The target was the flagellar protein FliT from Burkholderiaceae, possibly a single domain of it.

Target sequence: MNSRELAASLLTLSLSIERAALEADWLEAARLGEERSPLLMLLTADADDETRDIARRIQAINESVLTMAAIGKDELQTEYRVAMSRTNATKEYHRIAML

Starting minibinder sequence: MIEEKLREYKEKIREALEEAFEKGNISPEEFERLEDRLDFYLEEILEDDDDDPEEKEAKLLRIRQKISAFEFLGNFDSDELDEILDEEEEEEER

Here is the predicted structure of the unmutated complex.
Amino acid sequence: MNSRELAASLLTLSLSIERAALEADWLEAARLGEERSPLLMLLTADADDETRDIARRIQAINESVLTMAAIGKDELQTEYRVAMSRTNATKEYHRIAML
Amino acid sequence: MIEEKLREYKEKIREALEEAFEKGNISPEEFERLEDRLDFYLEEILEDDDDDPEEKEAKLLRIRQKISAFEFLGNFDSDELDEILDEEEEEEER
């Protein structure tokens, strides 16, 4: 696989990961990331300018996706606190009484 | 059937949380807080008489997706580009 074909494949995978992240489909994003990872390892520091331009685009996508993942992580913790507050008055008392 | 599928999905959610912790994607404090409370929340979803099985599955899927965000954060290969772009970024700044 030559450097240009590698870079094009990486960009395609990275855009697909970003699309999955935008849809909050982290299972698909993770699956695609696993497909992308071996190809990333093939990149070399002596890449030409076109490949570096694509790598810059991929880095921007990485930053966007990581930010969205961090937001999803925070949302889980928030949803959990809201759900526990709603149920704690009744069920937490009952659960503790059973311990 | 559908209840067995929901219970299996609950187990997969717990496994994903444990894997995220083992990989260092969540702190020990976050893991401890989430582990006990998440199991309680998942059981509340399964036992909620107001929801039909499809609604329960949708709720479990959303939780699974958000836990997958932890795993994604820890497994996502973003470091391989640093070596290439650090050289380029340094040149552009000068």

All structures and changes in binding described here were computed, and none was measured in the laboratory.

## Glu30 to Asn

The first mutant changed Glu30 to Asn in the binder's second helix, where the glutamate formed a salt bridge with target Lys73. Introducing the swap decreased predicted affinity, and the starting design remained the parent. The mutant could not be placed reliably on the target. Asparagine is shorter and uncharged, so losing the charge pair was the likely cause.

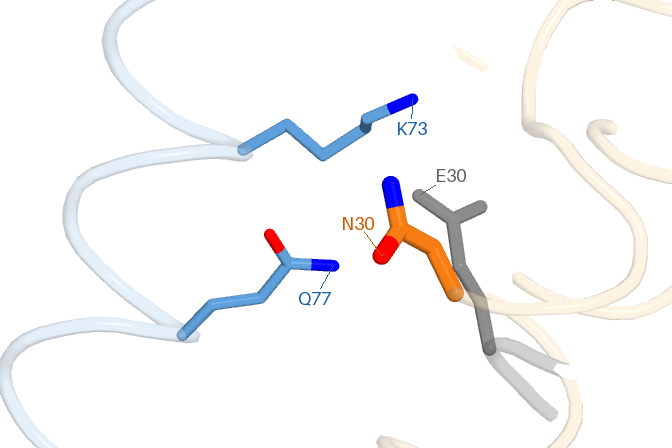
Glu30 to Asn, overlaid on the parent's pose near target Lys73 and Gln77, with the old side chain gray, the new one orange and target residues blue. Throughout, dashed lines are the polar contacts of just the one model drawn; only those that persist from model to model count as bonds in the text.

## Ser78 to Leu

Binder Ser78, in the loop after the third helix, lay against target Asn62. Given Ser78 to Leu, the mutant was expected to fall short of the parent in binding. Its pose was uncertain, but a bulky, nonpolar side chain may have suited this polar neighbor poorly.

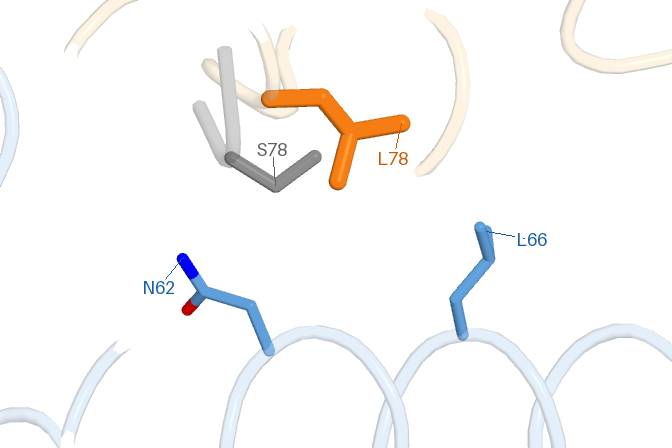
Ser78 to Leu, with target Asn62 and Leu66.

## Tyr41 to Trp

In the binder's second helix, Tyr41 rested on target Tyr80. The swap of Tyr41 to Trp brought a predicted gain in affinity, and this mutant became the parent. The tryptophan lay on target Leu76 instead, while binder Gln65 lost its packing against target Leu27. The larger ring may have covered the nonpolar leucine more effectively.

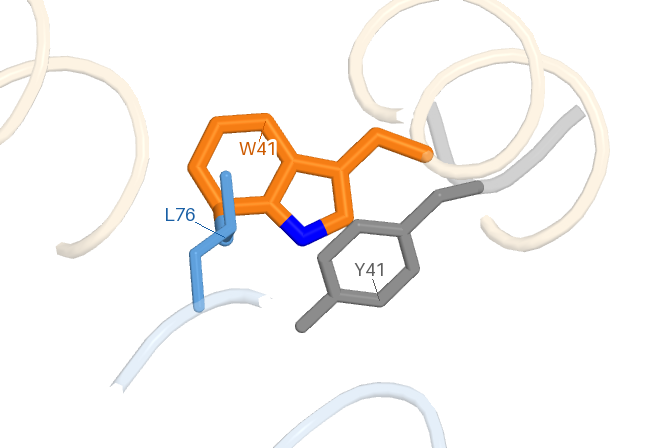
Tyr41 to Trp beside target Leu76, with the old binder overlaid on the new pose.

## Phe72 to Leu

Phe72, in the binder's third helix, sat in a hydrophobic pocket formed by target Ile17, Trp26, Ala29, Ala30 and Val65. Modelling placed Phe72 to Leu below the parent. No dependable pose emerged. Leucine kept the nonpolar character but probably could not fill the space as the flat ring had.

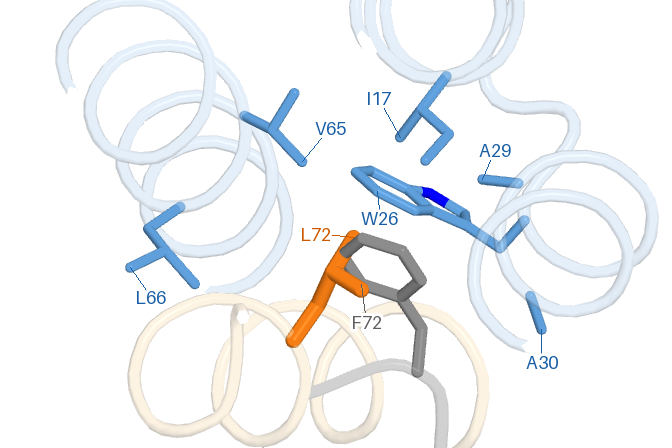
Phe72 to Leu, overlaid on the parent's pose among target Ile17, Trp26, Ala29, Ala30 and Val65.

## Leu81 to Lys

Leu81, in the binder's fourth helix, nestled among target Leu40, Ala55, Ile58 and Gln59. With Leu81 to Lys, predicted binding worsened sharply, and the mutant found no convincing position on the target. Burying a charge in this largely nonpolar patch would presumably have been costly.

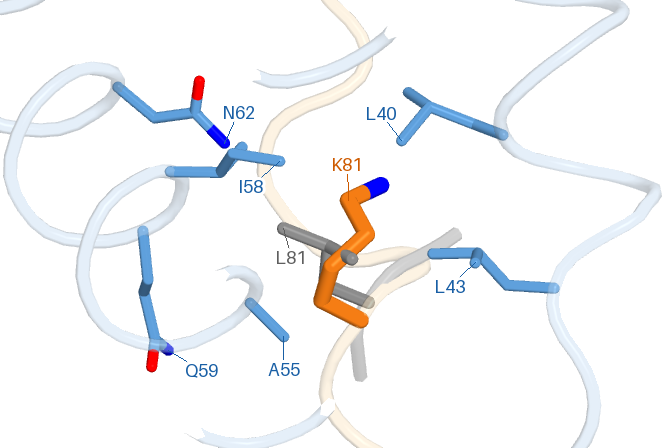
Leu81 to Lys, with target Leu40, Ala55, Ile58 and Gln59.

## Arg37 to Phe

Arg37, in the binder's second helix, made no consistent target contact in the current parent. Introducing Arg37 to Phe left predicted affinity about unchanged, and the parent was retained. The new ring met target Tyr80, and binder Glu30 gained a hydrogen bond to target Gln77, but these additions apparently counted for little in this background.

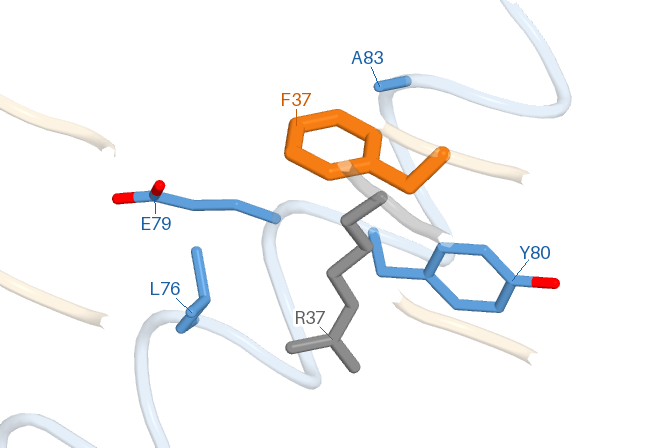
Arg37 to Phe near target Leu76, Glu79 and Tyr80, with the old binder overlaid on the new pose.

## Glu80 to Ala

The binder's loop residue Glu80 leaned on target Leu40. Given Glu80 to Ala, the mutant was expected to surpass the parent, and it was carried forward. Alanine kept the Leu40 contact, and binder Gln65 regained target Leu27. In the loop, binder Phe76 gained a backbone hydrogen bond to target Asn62 and packing on Val65 while leaving Leu66. Binder Asp77 lost its backbone bond to target Arg36, and binder Ser78 drew away from Asn62. Removing a charge beside a leucine plausibly helped, although the loop's adjustment may also have contributed.

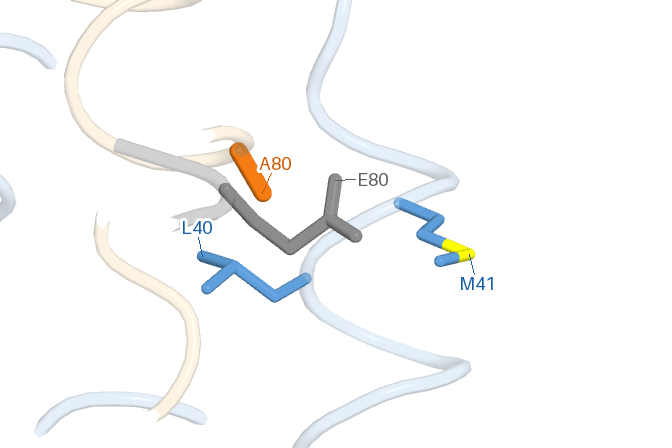
Glu80 to Ala, with target Leu40 and Met41.

## Ile84 to Leu

Ile84, in the binder's fourth helix, touched target Leu43. The swap of Ile84 to Leu gave a predicted loss of affinity. The leucine met target Ala45 instead and made a backbone hydrogen bond with Arg52. Binder Trp41 left target Leu76, and binder Phe76 traded target Asn62 and Val65 for Leu66. As the two side chains are equal in size, their different branching probably altered the fit.

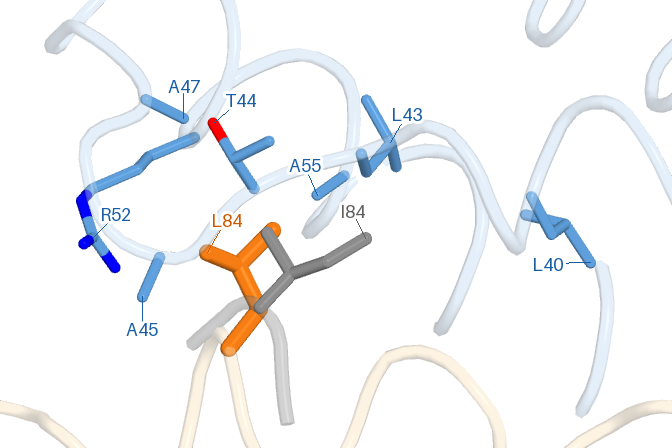
Ile84 to Leu, with target Leu43, Ala45 and Arg52.

## Phe72 to Trp

This mutant changed binder Phe72 to Trp, enlarging the ring held by target Ile17, Trp26, Ala29, Ala30 and Val65. The prediction placed it far below the parent, with no trustworthy pose. Together with the leucine result, this suggested a pocket closely matched to phenylalanine.

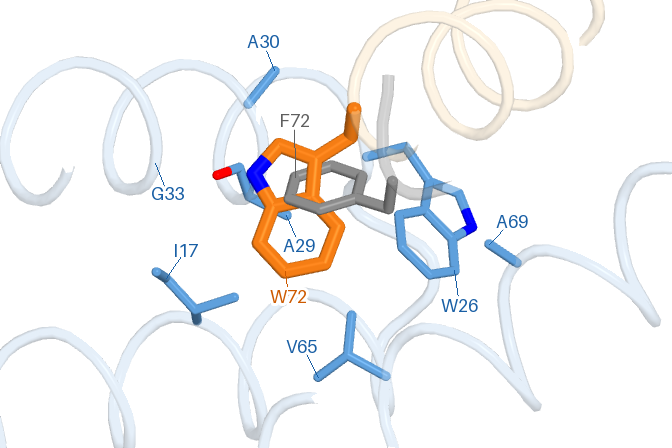
Phe72 to Trp, with target Ile17, Trp26, Ala29, Ala30 and Val65.

## Gln65 to Glu

Gln65, in the binder's third helix, hydrogen-bonded to target Asp25 and to the backbone of Trp26 and Leu27, and packed against Asp25 and Leu27. With Gln65 to Glu, predicted binding worsened. The glutamate only grazed Trp26, the binder shifted, and binder Lys66 and Asp77 lost salt bridges to target Glu75 and Arg36, respectively. Glutamate lacks the amide's hydrogen-bond donor, and its charge was probably repelled by Asp25.

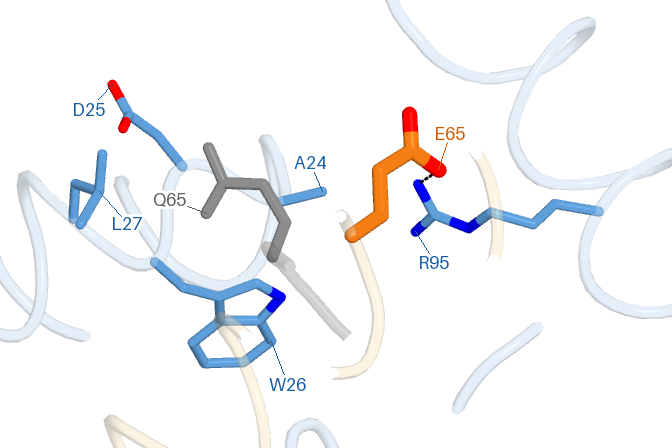
Gln65 to Glu, with target Asp25, Trp26 and Leu27.

## Phe70 to Leu

Phe70, also in the binder's third helix, lay against target Lys73. Introducing Phe70 to Leu lowered predicted affinity. Leucine still reached Lys73, but the binder's loop changed partners, with Phe76 losing its backbone bond to target Asn62 and Asp77 its salt bridge to target Arg36. An aromatic face may have suited the lysine better, though the contacts did not explain these distant changes.

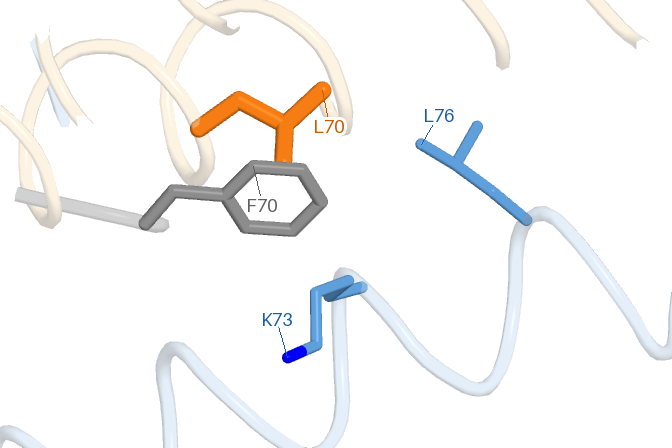
Phe70 to Leu, with target Lys73 and Leu76.

## Swaps at 65, 69, 70 and 88

This mutant combined Gln65 to Glu, Ala69 to Ile, Phe70 to Glu and Glu88 to Gln. In the parent, Gln65 bonded to target residues Asp25 through Leu27, and Phe70 touched target Lys73. Binder Ala69 met target Trp26 and Ala69, while Glu88, in the fourth helix, packed on target Arg52 and paired with Arg56.

Given these swaps, the mutant was expected to fall far short of the parent. The pose moved, and Glu65 ended up on target Leu76. Ile69 extended to target Gly72 and Lys73, and Gln88 scarcely reached either arginine. Glu70 formed a salt bridge with Lys73, but binder Glu30 lost its own. Gln65 to Glu had been unfavorable alone and probably contributed, although the individual effects could not be separated.

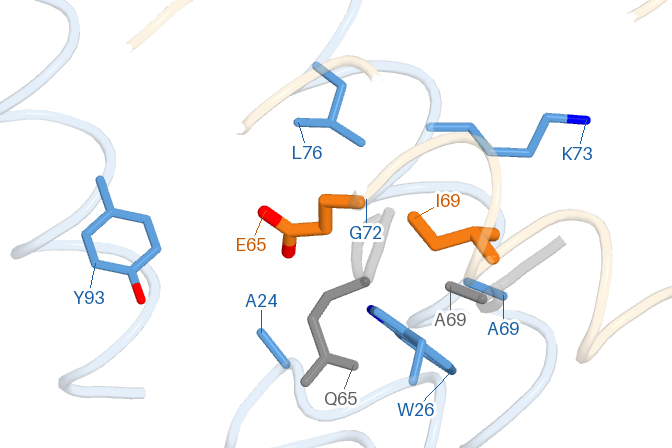
Gln65 to Glu and Ala69 to Ile, with target Trp26, Ala69, Gly72, Lys73 and Leu76.

## Swaps at 34, 61, 66 and 76

Here the binder carried Leu34 to Ile, Leu61 to Val, Lys66 to Glu and Phe76 to Ile. Leu34 had only brushed target Leu76 and Gln77, and Leu61 target Leu27. Lys66 had paired with target Glu75 and Glu79 and rested on Leu76, while Phe76 had engaged target Ile17, Arg36, Asn62 and Val65.

The combination produced a large predicted loss of affinity and no credible pose. Reversing a charge beside the target's glutamates and removing the loop's aromatic ring were both plausible causes, but neither was tested alone.

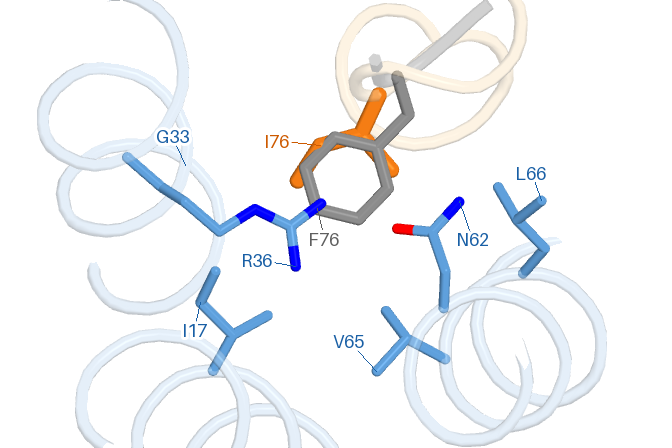
Phe76 to Ile, with target Ile17, Arg36, Asn62 and Val65.

## Swaps at 33, 37, 44 and 68

This mutant combined Arg33 to Met, Arg37 to Phe and Glu44 to Lys in the binder's second helix with Ser68 to Ala in its third. Arg33 had no stable target partner, whereas Arg37 now rested on target Tyr80. Glu44 paired with target Lys91, and Ser68 touched target Trp26 and Leu27.

Modelling placed the mutant far above the parent, and all four swaps were carried forward. Met33 packed against target Leu76, Gln77 and Tyr80, and Phe37 against Leu76, Glu79 and Tyr80. Ala68 kept the serine's partners, while Lys44 made no lasting contact. Binder Asp36 gained a hydrogen bond to Tyr80, and binder Phe70 reached Leu76 as binder Trp41 and Lys66 left it. Better nonpolar coverage of Leu76 and Tyr80 was a plausible explanation. However, Arg37 to Phe alone had been neutral in an earlier parent, and no single swap could be credited.

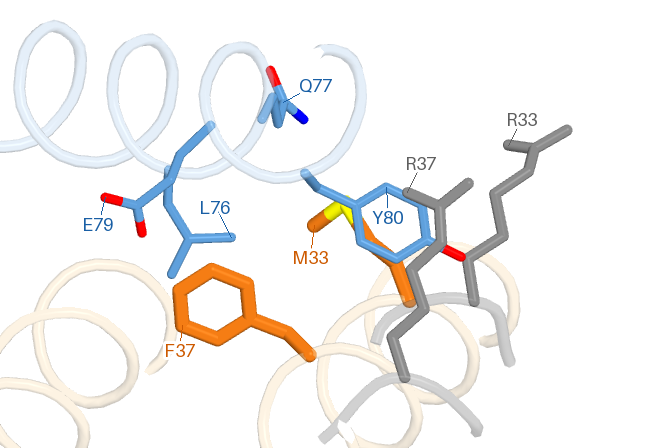
Arg37 to Phe and Arg33 to Met near target Leu76, Gln77, Glu79 and Tyr80, with the old binder overlaid on the new pose.

## Phe72 to Trp in the new parent

Binder Phe72 still occupied its pocket and also touched target Ala69. With Phe72 to Trp, predicted binding again worsened greatly. The tryptophan kept target Ile17, Ala29 and Ala30 and reached Gly33, but lost Trp26, Val65 and Ala69. Binder Phe76 also left target Ile17 and Arg36. The larger ring apparently could not seat properly and displaced its neighbor.

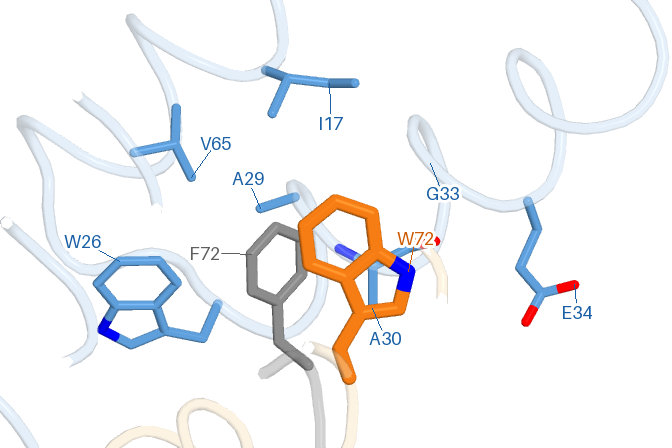
Phe72 to Trp, with target Ile17, Trp26, Ala29, Ala30, Gly33 and Val65.

## Phe37 to Leu

Binder Phe37 spanned target Leu76, Glu79 and Tyr80. Introducing Phe37 to Leu reduced predicted affinity. Leucine kept Leu76 and Tyr80 but not Glu79, and binder Met33 and Leu34 lost Leu76 as binder Trp41 and Lys66 returned to it. In this background, the broad ring seemed to support the surrounding packing better.

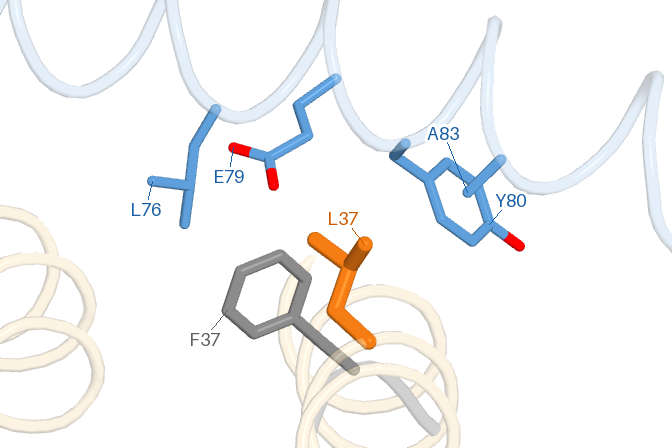
Phe37 to Leu, with target Leu76, Glu79 and Tyr80.

## Leu73 to Val

Leu73, in the binder's third helix, contacted target Leu66, Ala69 and Lys73. Given Leu73 to Val, the mutant was expected to outperform the parent, and it was adopted. Valine retained Leu66 and Lys73, while both it and binder Phe72 lost target Ala69. The smaller side chain may have eased crowding, but the contacts alone did not explain the gain.

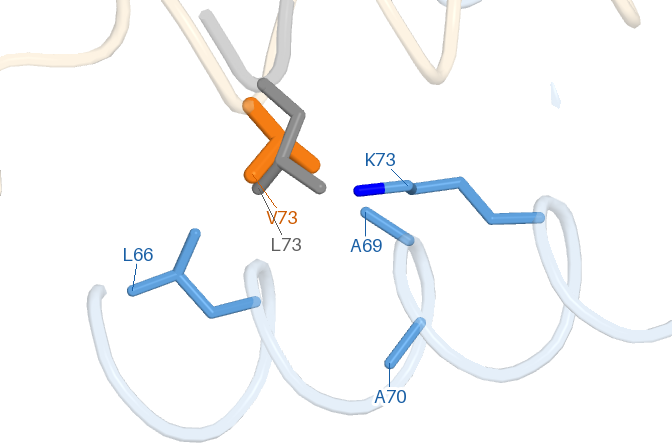
Leu73 to Val, with target Leu66, Ala69 and Lys73.

## The final design and the target's preferences

The best design overall carried Arg33 to Met, Arg37 to Phe, Tyr41 to Trp, Glu44 to Lys, Ser68 to Ala, Leu73 to Val and Glu80 to Ala. It was predicted to bind far better than the starting design, and its interface was modelled with confidence.

Final sequence: MIEEKLREYKEKIREALEEAFEKGNISPEEFEMLEDFLDFWLEKILEDDDDDPEEKEAKLLRIRQKIAAFEFVGNFDSDALDEILDEEEEEEER

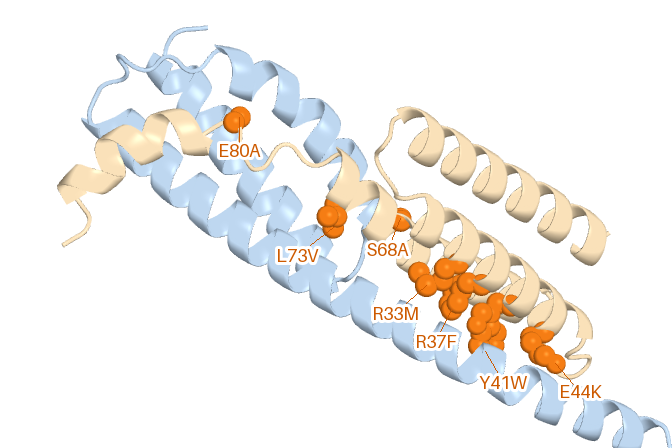
The final complex, with the target pale blue, the binder pale orange and side chains that differ from the start shown as orange spheres.

The predictions favored hydrophobic side chains fitted closely to each site: binder Phe72 in the pocket by target Ile17 and Trp26, and binder Leu81 among target Leu40, Ala55 and Ile58. Binder Phe37, accompanied by Met33, suited the surface around target Leu76 and Tyr80. Binder Phe76 was also extensively packed, though it was never changed alone. The preferred polar partners were an amide at binder position 65, facing target Asp25 and the adjoining backbone, and an acid at position 30, facing target Lys73.

Elsewhere on the binder, the predictions favored the compact Val73, Ser78 and Ala80, aromatic Phe70 and branched Ile84. Trp41 helped when introduced but had no steady target contact in the final complex. They argued against a smaller or larger side chain at position 72, a positive charge at 81, a negative charge at 65, and leucine at 37, 70, 78 or 84.